A tyrosine sits on one of the strands of our target, the BRCT domain of the rat DNA repair protein XRCC1. It offers a broad aromatic ring for a binder to lean against, with a phenylalanine just along the strand and several acidic residues in the surrounding loops. The binder was a nanobody, and I'll number each chain straight through, without an antibody numbering scheme. Every structure and effect you'll hear about came from computation, and none from experiment.

Here is the target: ELPDFFQGKHFFLYGEFPGDERRKLIRYVTAFNGELEDYMSDRVQFVITAQEWDPNFEEALMENPSLAFVRPRWIYSCNEKQKLLPHQLYGV

And here is the starting nanobody: QVQLVESGGGLVQAGGSLRLSCAASGNISNVYDAGWYRQTPGSQRELVATISDIRNSGAGNTNYVDSVKGRFTISGDNAKNTVYLQMSSLKPEDTAVYYCNLEDLFSPRGKPREYWGQGTQVTVSS

The predicted pose of the binder on its target:
Amino acid sequence: ELPDFFQGKHFFLYGEFPGDERRKLIRYVTAFNGELEDYMSDRVQFVITAQEWDPNFEEALMENPSLAFVRPRWIYSCNEKQKLLPHQLYGV
Amino acid sequence: QVQLVESGGGLVQAGGSLRLSCAASGNISNVYDAGWYRQTPGSQRELVATISDIRNSGAGNTNYVDSVKGRFTISGDNAKNTVYLQMSSLKPEDTAVYYCNLEDLFSPRGKPREYWGQGTQVTVSS
């Protein structure tokens, strides 16, 4: 039985991801009971991106200051450790 | 302040091919869906093709109106923020103004933002 440490957390995958990483991110988020959003809805808490800071992020933060922009490494590390790690250490 | 510029239209004989391009400029995000529509005078704008998930540089989920299946292919190039419509085996019935549509899924107002191009004329002679 897998841990559910992403339960109640809503994710949006932004931009391109190298190789098969997008598929892996979807698998890990889903496996630990997180929810993926199809667009930038009001429910999104974590924007996961492999790209550099984008001017669109500043506008999104003005509308929702609680958004976290986080590197994929956070998701991979949570999977490796099988527990929720602080996302603040993986910020974009 | 996103602007879409279509190009690649023109006059072509029946059976020929054209490739339409739609280049997005301005502050569009890296997550959008795209489509091509066409319109003749006095008629409603008709969906031709859509592509979702073009963010991955490969073929996304595509959908086509029945009249163009097997003849038209929609694709994208995220590095250039450009969407293409490859048109083959063109028929006089394909004559129309073709419009590009992009829907930015990373809208700061919690809903997708839609953009349209100015249109490019495609004329297929018999």

That tyrosine is the target's Tyr14. At the start, the binder's CDR1 lay against it with Ser29, Asn30 and Val31. From CDR3, Phe106 nestled among the target's Phe12, Tyr14, Met40, Val47, Asn56, Phe57 and Ala60, while Leu105 and Pro112 rested on the target's Tyr39. In CDR2, Asp53 formed a salt bridge with the target's Arg22. Each swap was made in the best design so far, which I'll call the reference.

Should the binder carry Asn30 to Thr in CDR1 and Gly110 to Gln in CDR3, the prediction went, its affinity would hold about steady. Asn30 had packed on the target's Tyr14, with a backbone hydrogen bond to that residue and another hydrogen bond to Gln51. Gly110 had only grazed the target's loop from Tyr39 to Asp42. The variant could not be placed reliably, so I can't say what became of those contacts. The starting design remained the reference.

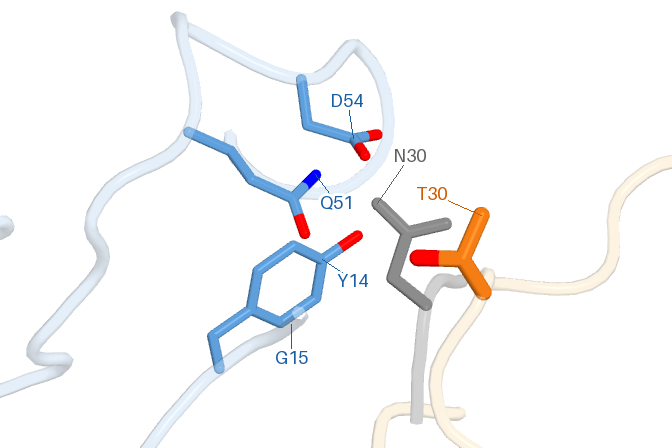
Asn30 to Thr near the target's Tyr14, Gly15, Gln51 and Asp54, with the old side chain gray, the new one orange and the target's residues blue. In every panel, a dashed line is a polar contact in that particular model; the discussion ignores those that don't recur across predictions.

With Leu105 to Ile in CDR3, the modelled binder appeared to bind less tightly. The leucine had rested on the target's Tyr39 and shared a backbone-to-backbone hydrogen bond with Met40. Isoleucine branches right beside the main chain, which might disturb such a close pairing, though there was no trustworthy pose to check. Leucine stayed.

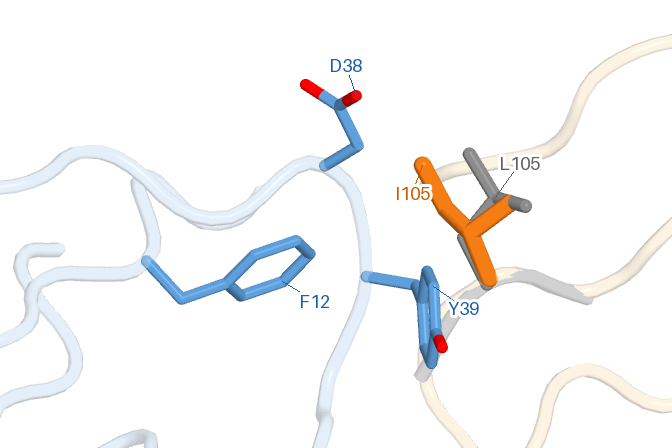
Leu105 to Ile, with the target's Phe12, Asp38 and Tyr39.

For Ser29 to Tyr in CDR1, the computed verdict was that the swap weakened binding. The small serine had fitted against the target's Tyr14, and a whole ring may have been too much for that space. The variant's position on the target was uncertain, so crowding is only my guess. Serine was retained.

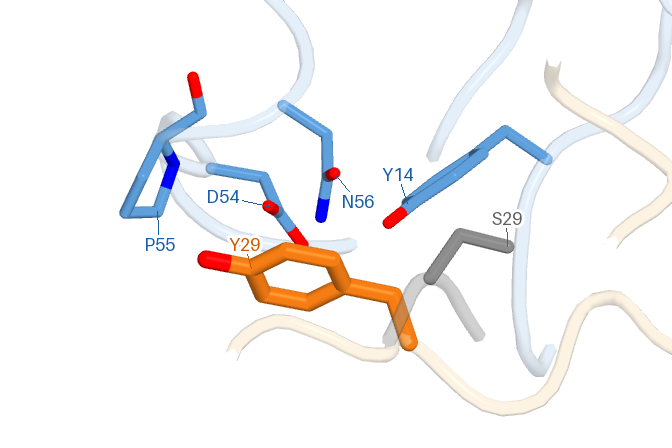
Ser29 to Tyr, laid onto the earlier design's pose, with the target's Tyr14, Asp54, Pro55 and Asn56.

The Arg55 to Ala variant, in CDR2, was a keeper, predicted to bind the target better. The binder's arginine had held its positive charge close to the target's Arg22. Alanine removed that charge and packed on the target's Glu16. Relief from repulsion is the likely explanation, and it shows why the neighbours matter: the same target arginine that paired with the binder's Asp53 was poor company for Arg55. This became the reference.

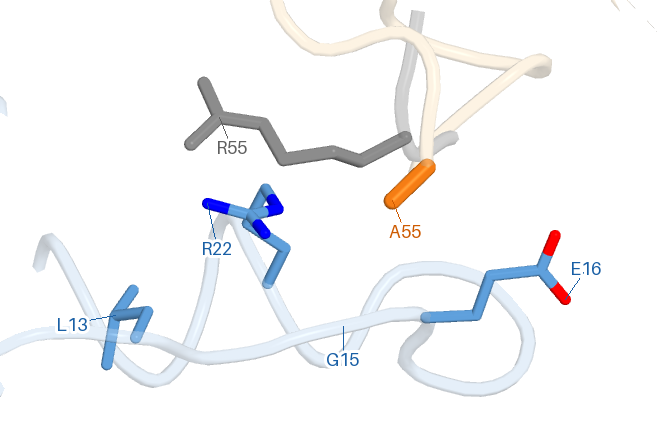
Arg55 to Ala, with the target's Leu13, Gly15, Glu16 and Arg22.

With Gly110 to Tyr in CDR3, the binder was predicted to hold the target more firmly. Where glycine had hardly made contact, the tyrosine packed on the target's Ser41 and Asp42 and hydrogen-bonded to the backbone of Glu63. A ring tipped with a hydroxyl can cover surface while tolerating polar surroundings, which probably suited this edge of the site. Over in CDR2, the binder's Asn56 also gained a hydrogen bond to the backbone of the target's Phe17. Tyr110 joined Ala55 in the reference.

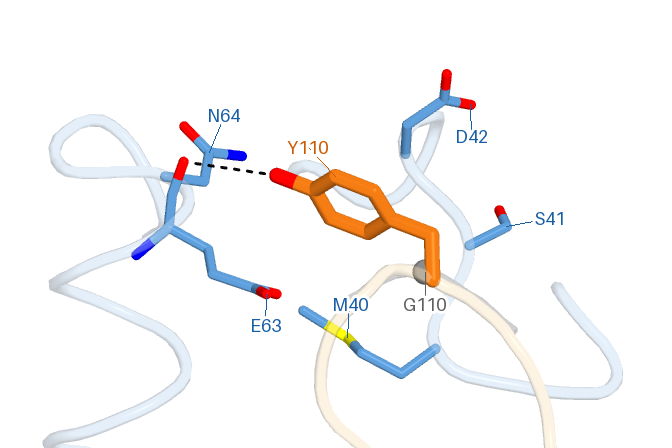
Gly110 to Tyr, with the target's Met40, Ser41, Asp42, Glu63 and Asn64.

The Ser29 to Gly variant was set against that reference, and its computed binding was far inferior. Glycine only brushed the target's Tyr14 and Asn56. CDR3 changed as well: Tyr110 came off the target's Ser41 and Asp42, and Pro112 off Tyr39. New contacts, from the binder's Asn27, Lys111 and Arg113 to the target's Asn56, Glu59 and Tyr39 respectively, did not compensate. Taking both swaps at position 29 together, I infer that it needed a side chain, but a small one. Serine stayed.

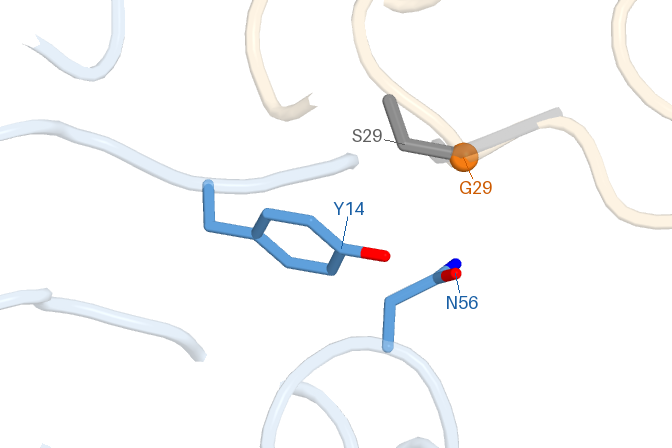
Ser29 to Gly, with the target's Tyr14 and Asn56.

Were the binder to carry Pro112 to Tyr in CDR3, its affinity was expected to fall sharply. Proline had lain against the target's Tyr39, and its ring also restricts the backbone. Tyrosine may have given up both the compact fit and that restraint, but no dependable pose emerged to show it. The swap was set aside.

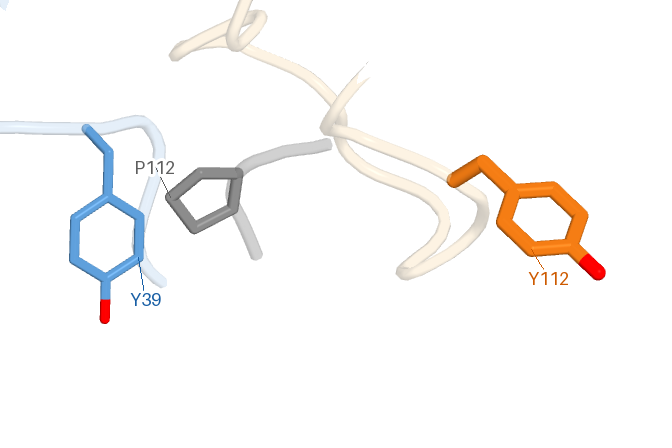
Pro112 to Tyr, laid onto the earlier design's pose, with the target's Tyr39.

With Ser52 to Pro in CDR2, the modelled binder appeared to bind far more tightly. Neither residue made lasting contact with the target, and the one addition was the binder's Asn30 packing on the target's Gly15. That hardly explains so large a change. Perhaps proline steadied the loop that presents Asp53 and Ala55. Pro52 was carried into the reference.

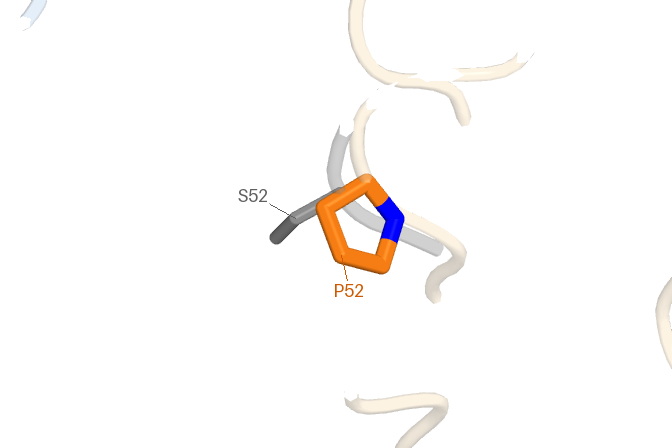
Ser52 to Pro, with no target residue near enough to be drawn.

For Arg109 to Val with Pro112 to Asn, both in CDR3, the prediction was that binding weakened greatly. Arg109 had been making a backbone hydrogen bond to the target's Glu63, whereas valine just skimmed Met40, Ser41 and Asp42. Asn112 did not keep proline's hold on the target's Tyr39. The loop seems to have shifted: Pro108 moved from the target's Glu59 to Glu63, Tyr110 left Ser41, and Lys111 and Arg113 engaged Glu59 and Tyr39. The binder's Asn30 also lost the target's Gly15. I can't divide the blame between the swaps, and neither was kept.

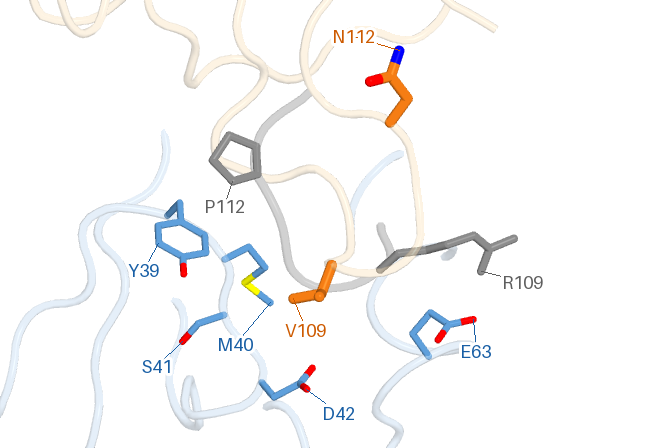
Arg109 to Val and Pro112 to Asn, with the target's Tyr39, Met40, Ser41, Asp42 and Glu63.

The Tyr32 to Leu variant, in CDR1, brought no real gain or loss in predicted binding. Although it followed directly on the residues that covered the target's Tyr14, position 32 had no consistent contact with either side chain. The reference kept its tyrosine.

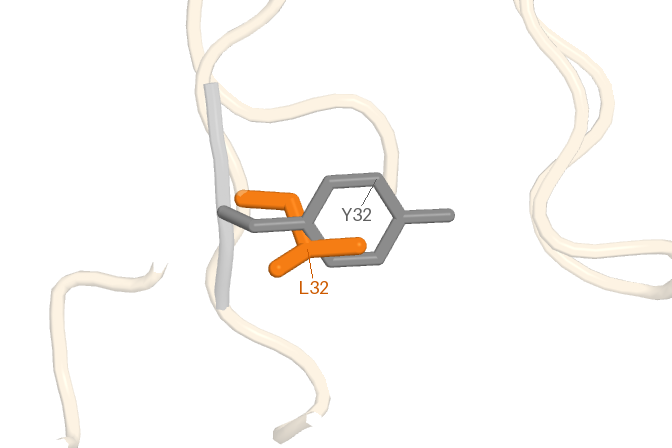
Tyr32 to Leu, shown without target residues because none lies close enough.

With Gly58 to Asp in CDR2, the binder was computed to hold the target about as firmly. Both residues stayed clear of the target, so the new charge had no partner there. The binder's Ala55 lost a contact it had by then with the target's Gly15, apparently at little cost. The reference was unchanged.

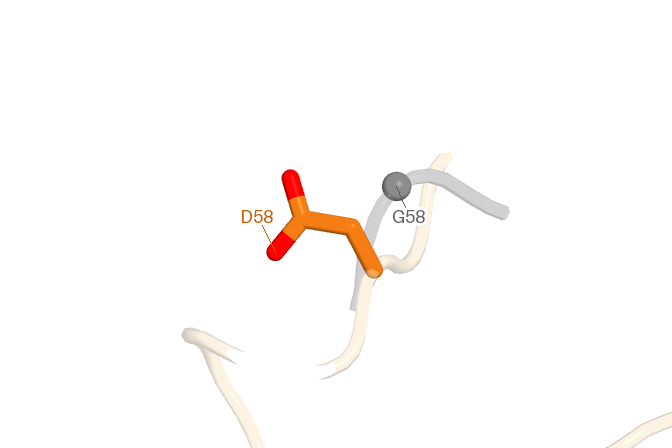
Gly58 to Asp, with no target residue within drawing distance.

The Ile28 to Gln variant, in CDR1, was compared with the reference, and its predicted binding was far inferior. Each residue made only glancing contact with the target's Asn56, so the local picture doesn't account for it. Further off, the binder's Ala55 lost the target's Gly15, and Arg109 lost its backbone hydrogen bond to Glu63. The hydrophobic isoleucine may have supported CDR1 in a way that polar glutamine could not. Isoleucine remained.

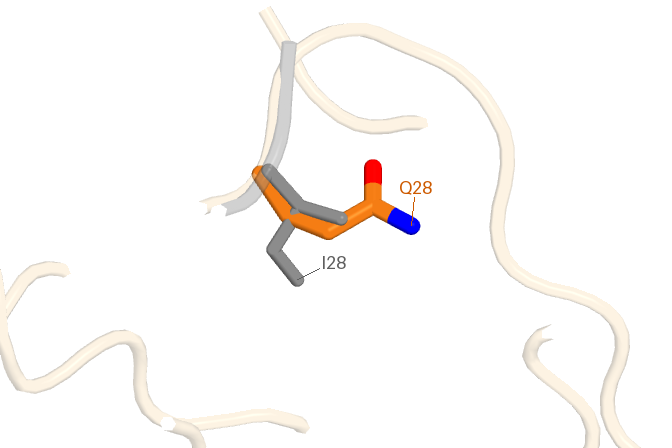
Ile28 to Gln, with no target residue close enough to appear.

Should the binder carry Asn27 to Val in CDR1 and Ser107 to Asn in CDR3, its affinity was predicted to fall. In the reference, Asn27 only brushed the target's Asn56 and Ser107 only brushed Met40, and their replacements did the same. Once more the binder's Ala55 parted from the target's Gly15, and Arg109's bond to Glu63 disappeared. That suggests a change in how the binder sat, which either swap could have caused. Both were left behind.

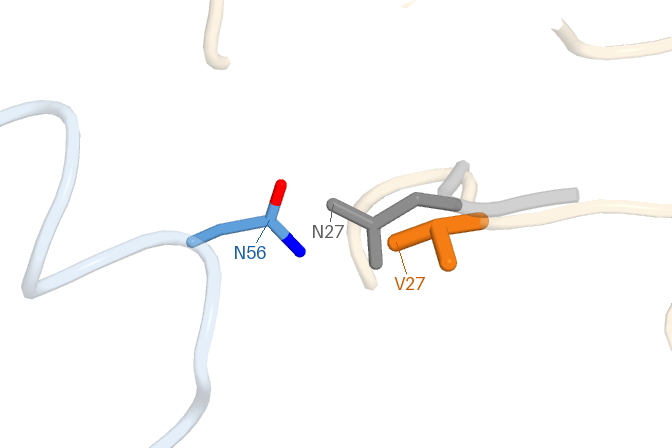
Asn27 to Val, with the target's Asn56.

With Tyr32 to Leu in CDR1 and Glu103 to Leu in CDR3, the modelled binder appeared to bind more tightly. Neither position had a stable contact with the target, before or after. Since Leu32 alone had made little difference to this same reference, the gain points to Leu103, at least in Leu32's company. Replacing a charge with a hydrophobic side chain might have improved packing within the binder, but the contacts don't tell us. Both leucines entered the reference.

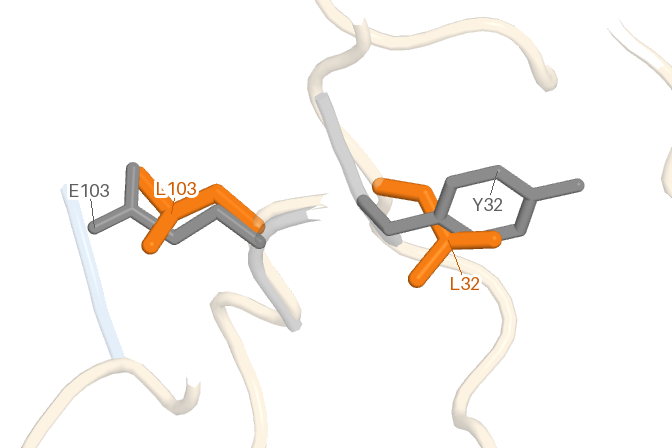
Tyr32 to Leu and Glu103 to Leu, with no target residue near enough to be shown.

For Ser107 to Phe with Tyr110 to Trp, both in CDR3, the computed result was much weaker binding. Phe107 packed on the target's Asn56 and Glu59, and the binder's Arg113 gained a salt bridge to Glu59. But Trp110 kept only the target's Asp42, letting go of Ser41, while Phe106 lost Val47 and Arg109 lost its bond to Glu63. The added bulk may have unseated the loop, though I can't assign that to one swap. The reference stood.

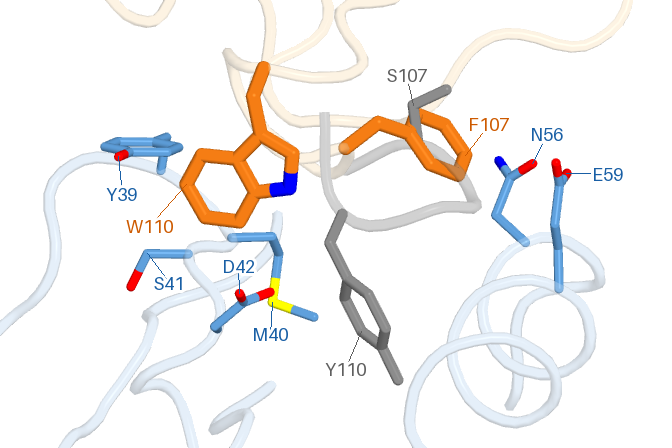
Tyr110 to Trp and Ser107 to Phe, with the old binder laid onto the new pose, beside the target's Tyr39, Met40, Ser41, Asp42, Asn56 and Glu59.

The Ser107 to Val variant was one to drop, predicted to bind the target worse. Valine, like serine, scarcely met the target's Met40, so the contacts offer no explanation. Every design with something larger here had lost ground, although only this one tested the position alone. Perhaps the turn next to Phe106 preferred a small residue. Serine stayed.

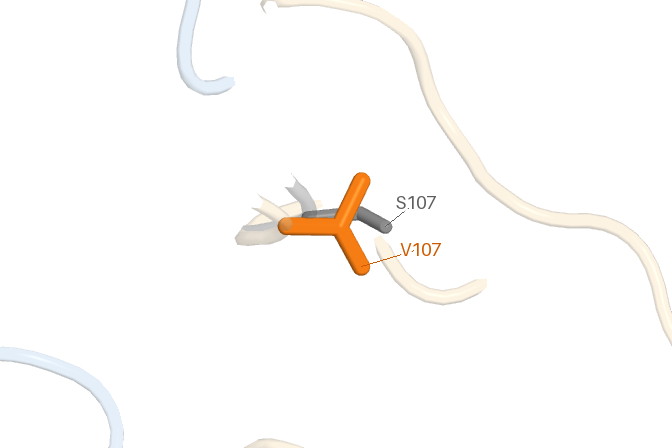
Ser107 to Val, with no target residue close enough to be drawn.

The best design overall therefore carried Tyr32 to Leu, Ser52 to Pro, Arg55 to Ala, Glu103 to Leu and Gly110 to Tyr. It was predicted to bind far better than the start, and its interface was modelled with confidence.

Here is its sequence: QVQLVESGGGLVQAGGSLRLSCAASGNISNVLDAGWYRQTPGSQRELVATIPDIANSGAGNTNYVDSVKGRFTISGDNAKNTVYLQMSSLKPEDTAVYYCNLLDLFSPRYKPREYWGQGTQVTVSS

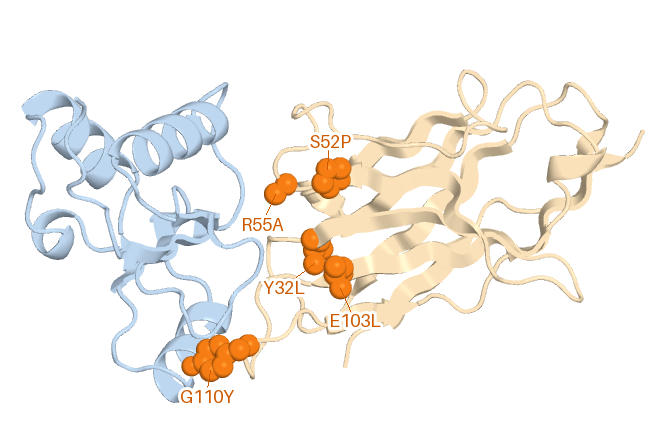
The whole final complex, with the target pale blue, the binder pale orange and the side chains that differ from the start as orange spheres.

So what did this target want? The predictions favored designs that kept an aromatic Phe106 in the largely hydrophobic patch around the target's Phe12, Met40, Val47 and Phe57, although that residue was never swapped. They favored covering the target's Tyr14 with a small Ser29, alongside Asn30 and Val31, and meeting its Tyr39 with Leu105 and Pro112. Near the target's Arg22, they favored a small, neutral residue at 55, with the acidic Asp53 left in place. Against the target's Ser41 and Asp42, they favored tyrosine at 110, next to Arg109 and its backbone bond to Glu63.

Where direct contact was slight or absent, the predictions favored isoleucine at 28, proline at 52, serine at 107 and leucine at 103 together with Leu32, possibly for the sake of loop shape. They argued against a positive charge facing the target's Arg22, a large ring or no side chain at 29, branching beside the backbone at 105, extra bulk at 107, and giving up the proline at 112.